The target is a PqqD family protein, or possibly one domain of it: MKYTKEQIEEWKRKHGDLFEITVEGKGCILHRPTRQDLSYVSVLKDPIKMSETMLNQLWVVGDEEIKTDDSLFLAAIQKMQEVLEVKEAEIKKL

The starting binder is a nanobody (VHH), numbered sequentially along the chain, as is the target: DVQLQASGGGSVQAGGSLRLSCVASQNIDGMYMLGWYRQVPGSQRERVALIFFIVIKYAGSVEGRFTISRDNAKNSIYLQMNNLKPEDSAVYYCRAQGIEPYWGQGTQVTVSS

Predicted starting complex, target first:
Amino acid sequence: MKYTKEQIEEWKRKHGDLFEITVEGKGCILHRPTRQDLSYVSVLKDPIKMSETMLNQLWVVGDEEIKTDDSLFLAAIQKMQEVLEVKEAEIKKL
Amino acid sequence: DVQLQASGGGSVQAGGSLRLSCVASQNIDGMYMLGWYRQVPGSQRERVALIFFIVIKYAGSVEGRFTISRDNAKNSIYLQMNNLKPEDSAVYYCRAQGIEPYWGQGTQVTVSS
């Protein structure tokens, strides 16, 4: 799904850095996790509920099927790891 | 503040196995990113294995040989290393993150050919 430059800039002003994930022709835009987002996830114990919560906390806009269809959801979590994890490792290598 | 204590390193012949353990000072149930990293002197620390929510990933060079796991009841993270190669020689560090990331102090693995 394509968004206008103006929409992207507005969401960047509100949320900061944005990331686009595409899964089987469905798409969504997520923002960088805040400490509050992480705190909501960290009180949970079930990895599935934790991943659901993280996706909901980071969600800006997108195809809602990604949240509700199990196949799309699992693929989105896999893609989210690939995007976000590289940045986590680089931060720790100072 | 969470402290991680890594252990289980040592010297082994090529083809051998080792199991690394990382014990946390506090509960790890809410930690969504757990991993093992390794570093040789003069090189950057590289990720070897990762648990990210329901996703488990390995570096290509260790896939099929290494297995990461967690035991929340023991506040522990493990790395089972099979069919070890001299190239696996490094200091191995565990990492755990919920809100804040924490690192272990490292354990040396040396694999002789």

All structures here are predicted, and every effect comes from comparing computed interfaces rather than from measurement.

## Round 1: G30A and K57Y

The binder's G30, in CDR1, grazes target S42, L44 and M50, while K57, in CDR2, forms a salt bridge with target E82. With G30A and K57Y, the design ranks worse, so the starting design remains the parent sequence. A30 rests on target S42, and Y57 lies against Q78 and Q81, hydrogen-bonding to the Q78 backbone. Elsewhere some contacts form, but the binder's D29 and E100 lose their salt bridges to target K45 and R35. The larger side chains may shift the binder enough to separate these pairs.

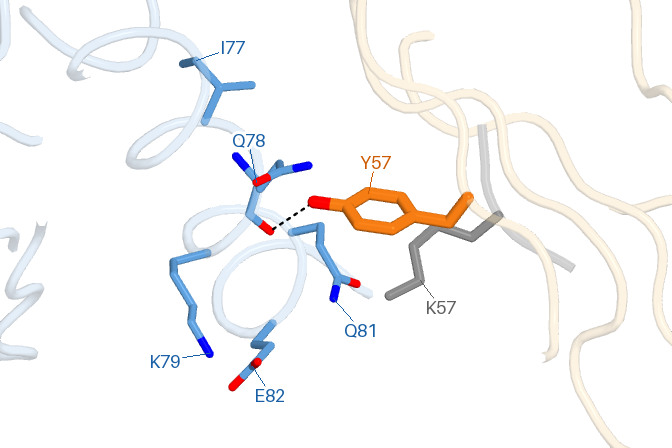
K57Y near target Q78, Q81 and E82, with the old side chain gray, the new one orange and target residues blue. In every panel, a dashed line is a polar contact in that particular model; the discussion ignores those that don't recur across predictions.

## Round 2: Q97N and E100W

In the binder's CDR3, Q97 has no lasting contact, and E100 pairs with target R35. The swaps Q97N and E100W give what is expected to be a weaker binder, and are dropped. N97 only brushes target V86, while W100 lies against R35. Tryptophan can stack on arginine but cannot balance its charge, which probably makes this a poor trade.

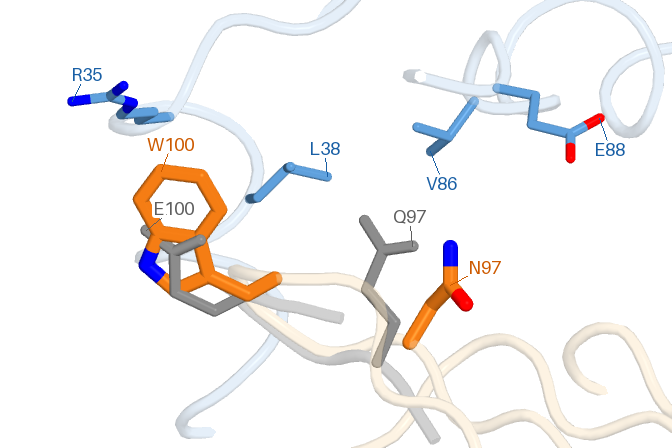
Q97N and E100W with target R35, L38 and V86.

## Round 3: L50H and F52T

The CDR2 residues L50 and F52 both lean on target Q81, and F52 also covers M80. After L50H and F52T, the design ranks worse and the parent sequence stays. H50 hydrogen-bonds to target Q81, but T52 no longer reaches M80, and the binder also loses contacts with target M54, L74 and R35. A new hydrogen bond apparently fails to repay the lost nonpolar packing.

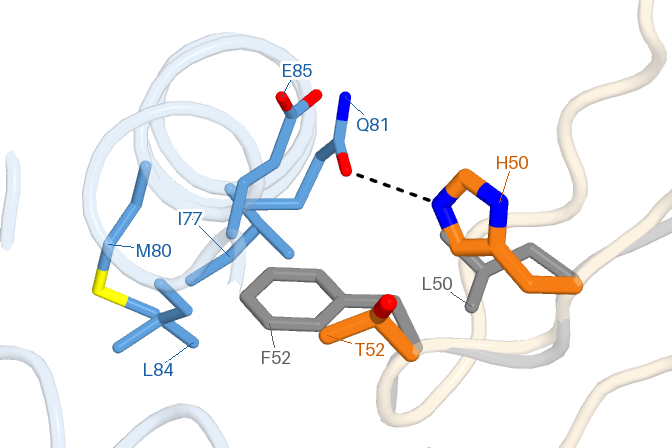
L50H and F52T with target M80, Q81 and L84.

## Round 4: G98R and P101T

G98R and P101T alter CDR3, where glycine skims target L38 and S42 and proline makes no consistent contact. The ranking is essentially unchanged, and neither swap is kept. R98 settles against target S42, while T101 is as uninvolved as the proline. There seems to be room for a long, flexible side chain at 98, with little to gain from it.

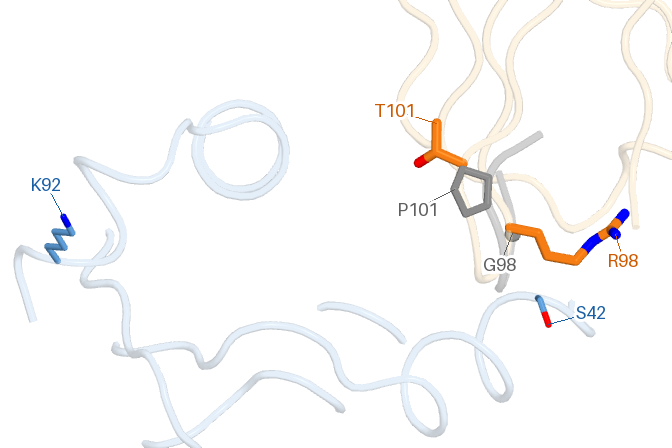
G98R and P101T with target S42 and K92.

## Round 5: F53P and I54V

At the tip of CDR2, F53 sits among target V41, M50, S51 and M54, and I54 touches P47, I48 and L74. F53P with I54V ranks worse and is set aside. P53 contacts only target P47 and M54, while V54 trades L74 for I77. The binder's Y32 and F52 pick up some of the vacated surface, but the smaller side chains probably fill this hydrophobic patch less well.

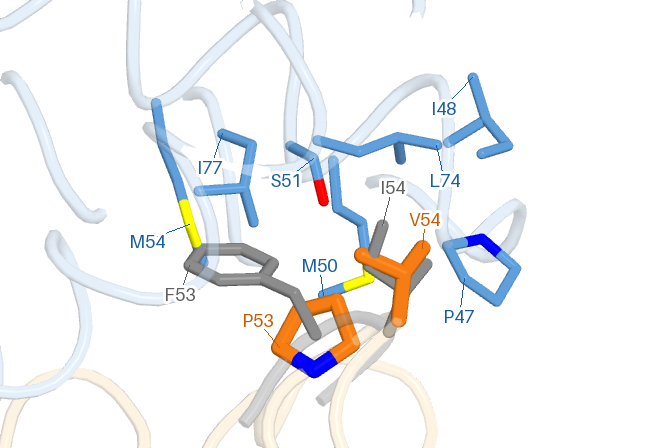
F53P and I54V with target P47, I48, M50, M54 and L74.

## Round 6: F53R and G98H

F53R replaces the ring lying on target V41, M50, S51 and M54, and G98H adds a side chain near target L38 and S42. A far weaker binder is expected, and both swaps are discarded. The prediction finds no reliable binding arrangement, so there are no new contacts to read. Placing a charge against valine and methionine is a plausible cause, although the histidine may contribute.

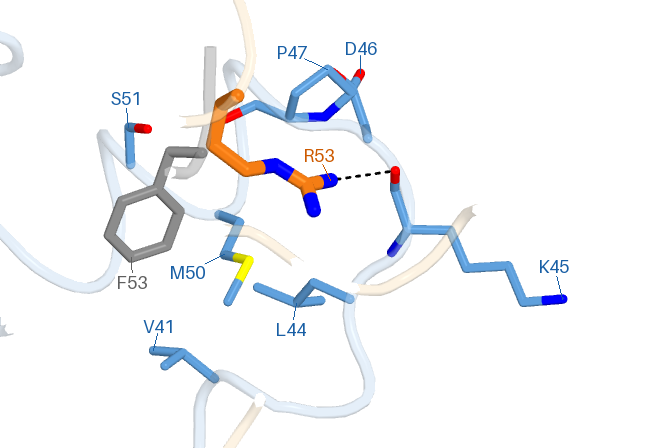
F53R with target V41, P47, M50 and S51.

## Round 7: K57T and E100D

K57T and E100D change the binder's salt-bridge partners for target E82 and R35, respectively. This design ranks far better and becomes the parent sequence. T57 gives up target E82 and hydrogen-bonds to Q81, while D100 keeps the bridge to R35. Both side chains are shorter and less flexible, so they may cost less to hold in place, though their separate effects are unknown. The E82 bridge appears dispensable, which makes it an unlikely sole explanation for round 1.

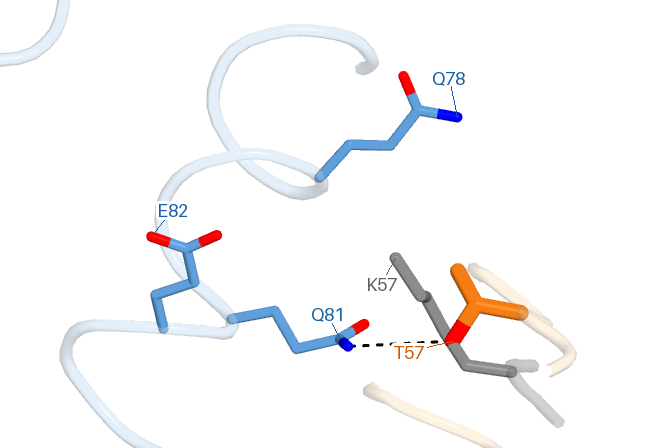
K57T with target Q78, Q81 and E82.

## Round 8: G30N and Y32F

Back in CDR1, G30 lightly touches target S42, L44 and M50, and Y32 rests on L38 and M54. G30N and Y32F together rank worse, leaving the parent sequence as it is. N30 hydrogen-bonds to the target's S42 backbone, and F32 adds L84 to the old ring's partners, while binder R47 loses its packing against target E85. These contacts do not readily explain the decline. As in round 1, glycine 30 is replaced, so its flexibility may matter.

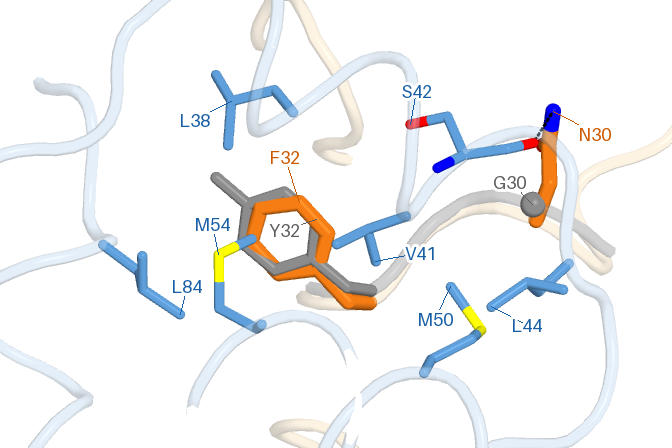
G30N and Y32F with target L38, S42, M54 and L84.

## Round 9: I99L and D100L

The binder's I99 lies along target R35, L38 and S39, and D100 pairs with R35. With I99L and D100L, the design is expected to be a much weaker binder and is not kept. L99 holds only target L38, L100 finds no stable partner, and binder T57 loses its hydrogen bond to target Q81. As in round 2, removing the acid probably costs an anchor, and leucine's different branching may also fit this helix less well.

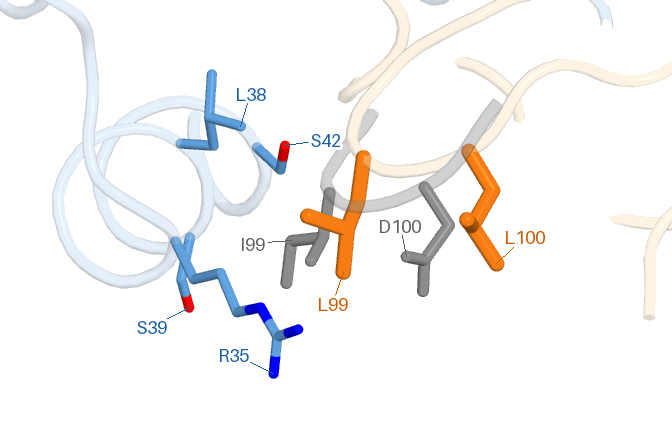
I99L and D100L with target R35, L38 and S39.

## Round 10: Y32K and F52I

Y32K and F52I replace aromatic residues of the binder: Y32 covers target L38 and M54, and in the current parent sequence F52 spans I77, M80, Q81 and L84. The pair ranks far worse and is dropped. No dependable docking emerges. Lysine brings charge to a nonpolar surface and isoleucine covers less than a ring, so either swap could be responsible.

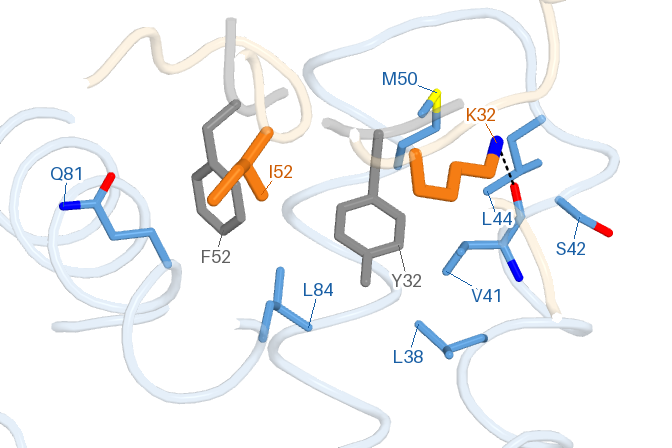
Y32K and F52I with target L38, V41, Q81 and L84.

## Round 11: F52R and I54L

In CDR2, F52 lies on target I77, M80, Q81 and L84, and I54 on P47, I48 and L74. F52R with I54L is expected to be a far weaker binder, so the parent sequence stands. The placement of the binder is too uncertain to assign contacts. Arginine likely suits the largely hydrophobic site poorly, but the change of shape at 54 cannot be cleared.

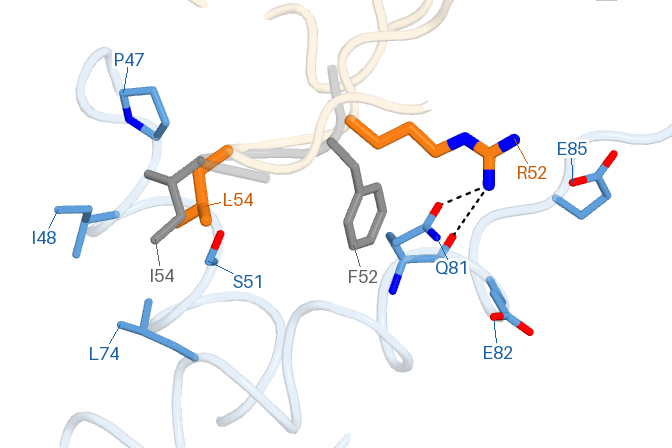
F52R and I54L with target P47, I48, L74 and Q81.

## Round 12: L50S and G98P

The binder's L50 presses on target Q81, and G98 just reaches target L38. After L50S and G98P the design ranks far worse, and neither is retained. S50 hydrogen-bonds to Q81, and P98 still only skims L38. So modest a change in contacts leaves the size of the drop unexplained. Serine may bury too little surface, or proline may strain the CDR3 backbone.

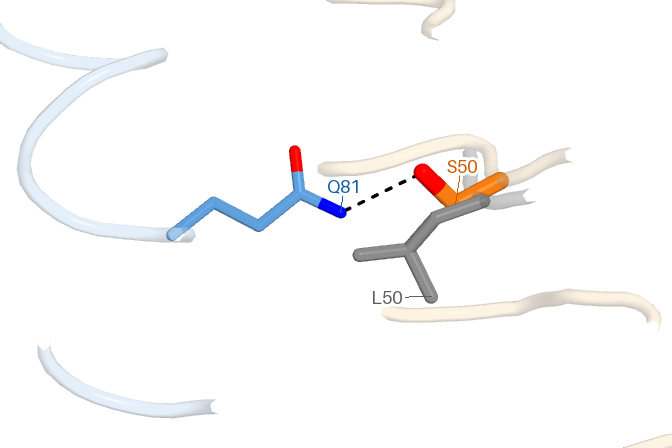
L50S with target Q81.

## Round 13: F52K and G98L

F52K changes the ring over target I77, M80, Q81 and L84, and G98L enlarges the residue at the edge of target L38. The result ranks much worse and is left behind, with no trustworthy model of the complex. Since position 98 accepted arginine in round 4, suspicion falls more on the charge at 52, although leucine need not behave like arginine.

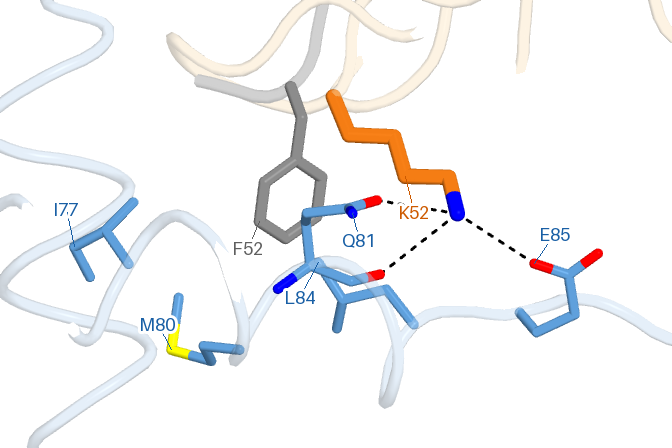
F52K with target I77, M80, Q81 and L84.

## Round 14: F53L and G98F

The binder's F53 now touches target V41, M50, S51, M54 and I77, while G98 grazes L38. F53L and G98F yield what is expected to be a weaker binder, and the parent sequence is unchanged. L53 keeps most of the patch but misses target V41, and F98 lands on S42. Binder I54 gains contacts, yet I99 leaves target S39 and D100 separates from R35. Leucine may underfill its site, or the rigid ring at 98 may displace its CDR3 neighbours.

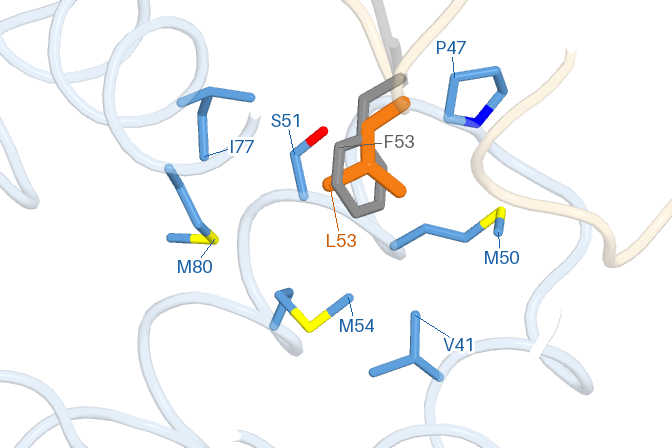
F53L with target V41, M50, M54 and I77.

## Round 15: Y32W and R95F

Y32W changes the CDR1 ring on target L38 and M54. R95F changes a residue at the base of CDR3 that lies against target V86 and hydrogen-bonds to its backbone. The design ranks better and becomes the parent sequence. W32 extends to target V41, and F95 keeps the packing on V86. Binder Y37 switches its hydrogen bond from target E85 to the V86 backbone, G30 bonds to target S42 through its own backbone, and Q44 meets target E88. Broader hydrophobic coverage probably helps, though neither swap can be credited alone.

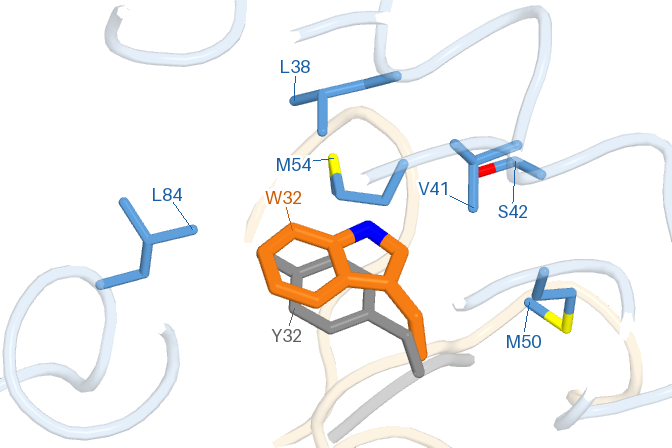
Y32W with target L38, V41 and M54.

## Round 16: F52Y and I54L

F52Y adds a hydroxyl to the binder ring on target I77, M80, Q81 and L84, and I54L reshapes the side chain on P47, I48 and L74. Despite their chemical similarity to the originals, the new residues make the design rank far worse, and they are dropped. Y52 keeps the same partners, but L54 loses target L74, and binder L50 and V55 slip off target Q81 and I77. CDR2 seems to need a precise fit, which either the hydroxyl or the altered branching could upset.

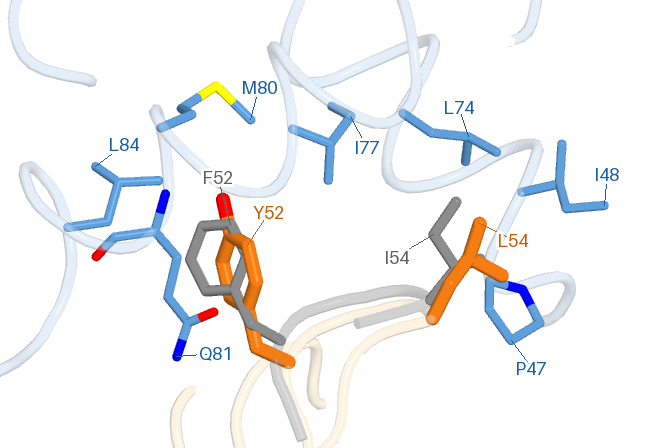
F52Y and I54L with target P47, I48, L74, I77 and M80.

## The resulting design

The best design comes from round 15 and carries Y32W, K57T, R95F and E100D. It ranks far better than the start, and its interface is predicted with confidence: DVQLQASGGGSVQAGGSLRLSCVASQNIDGMWMLGWYRQVPGSQRERVALIFFIVITYAGSVEGRFTISRDNAKNSIYLQMNNLKPEDSAVYYCFAQGIDPYWGQGTQVTVSS

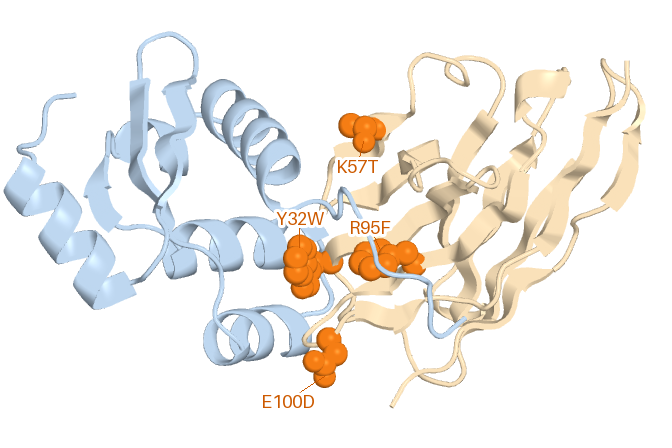
The whole final complex, with the target pale blue, the binder pale orange and side chains that differ from the start as orange spheres.

## What this target wants

The predictions favor a closely fitted hydrophobic core against the target's helices. Binder W32 covers target L38, V41 and M54; F53 sits on V41, M50, S51 and M54; F52 spans I77, M80, Q81 and L84; and I54 meets P47, I48 and L74. Aromatic rings suit positions 32, 52 and 53, with aliphatic support from L50, I54, V55 and I99.

Around this core, the favored binder has a short acid at 100 for target R35, threonine at 57 for Q81, and glycine at 30 beside S42. Binder D29 and R47 pair with target K45 and E85, while F95, Y37 and W103 gather around target V86.

The predictions disfavor positive charge at 32, 52 or 53, smaller side chains in the core, polar replacements for L50, and loss of the acid at 100. Even conservative swaps at 52 and 54 fare badly together. Because every round pairs its swaps, these preferences are inferences from combinations rather than isolated effects.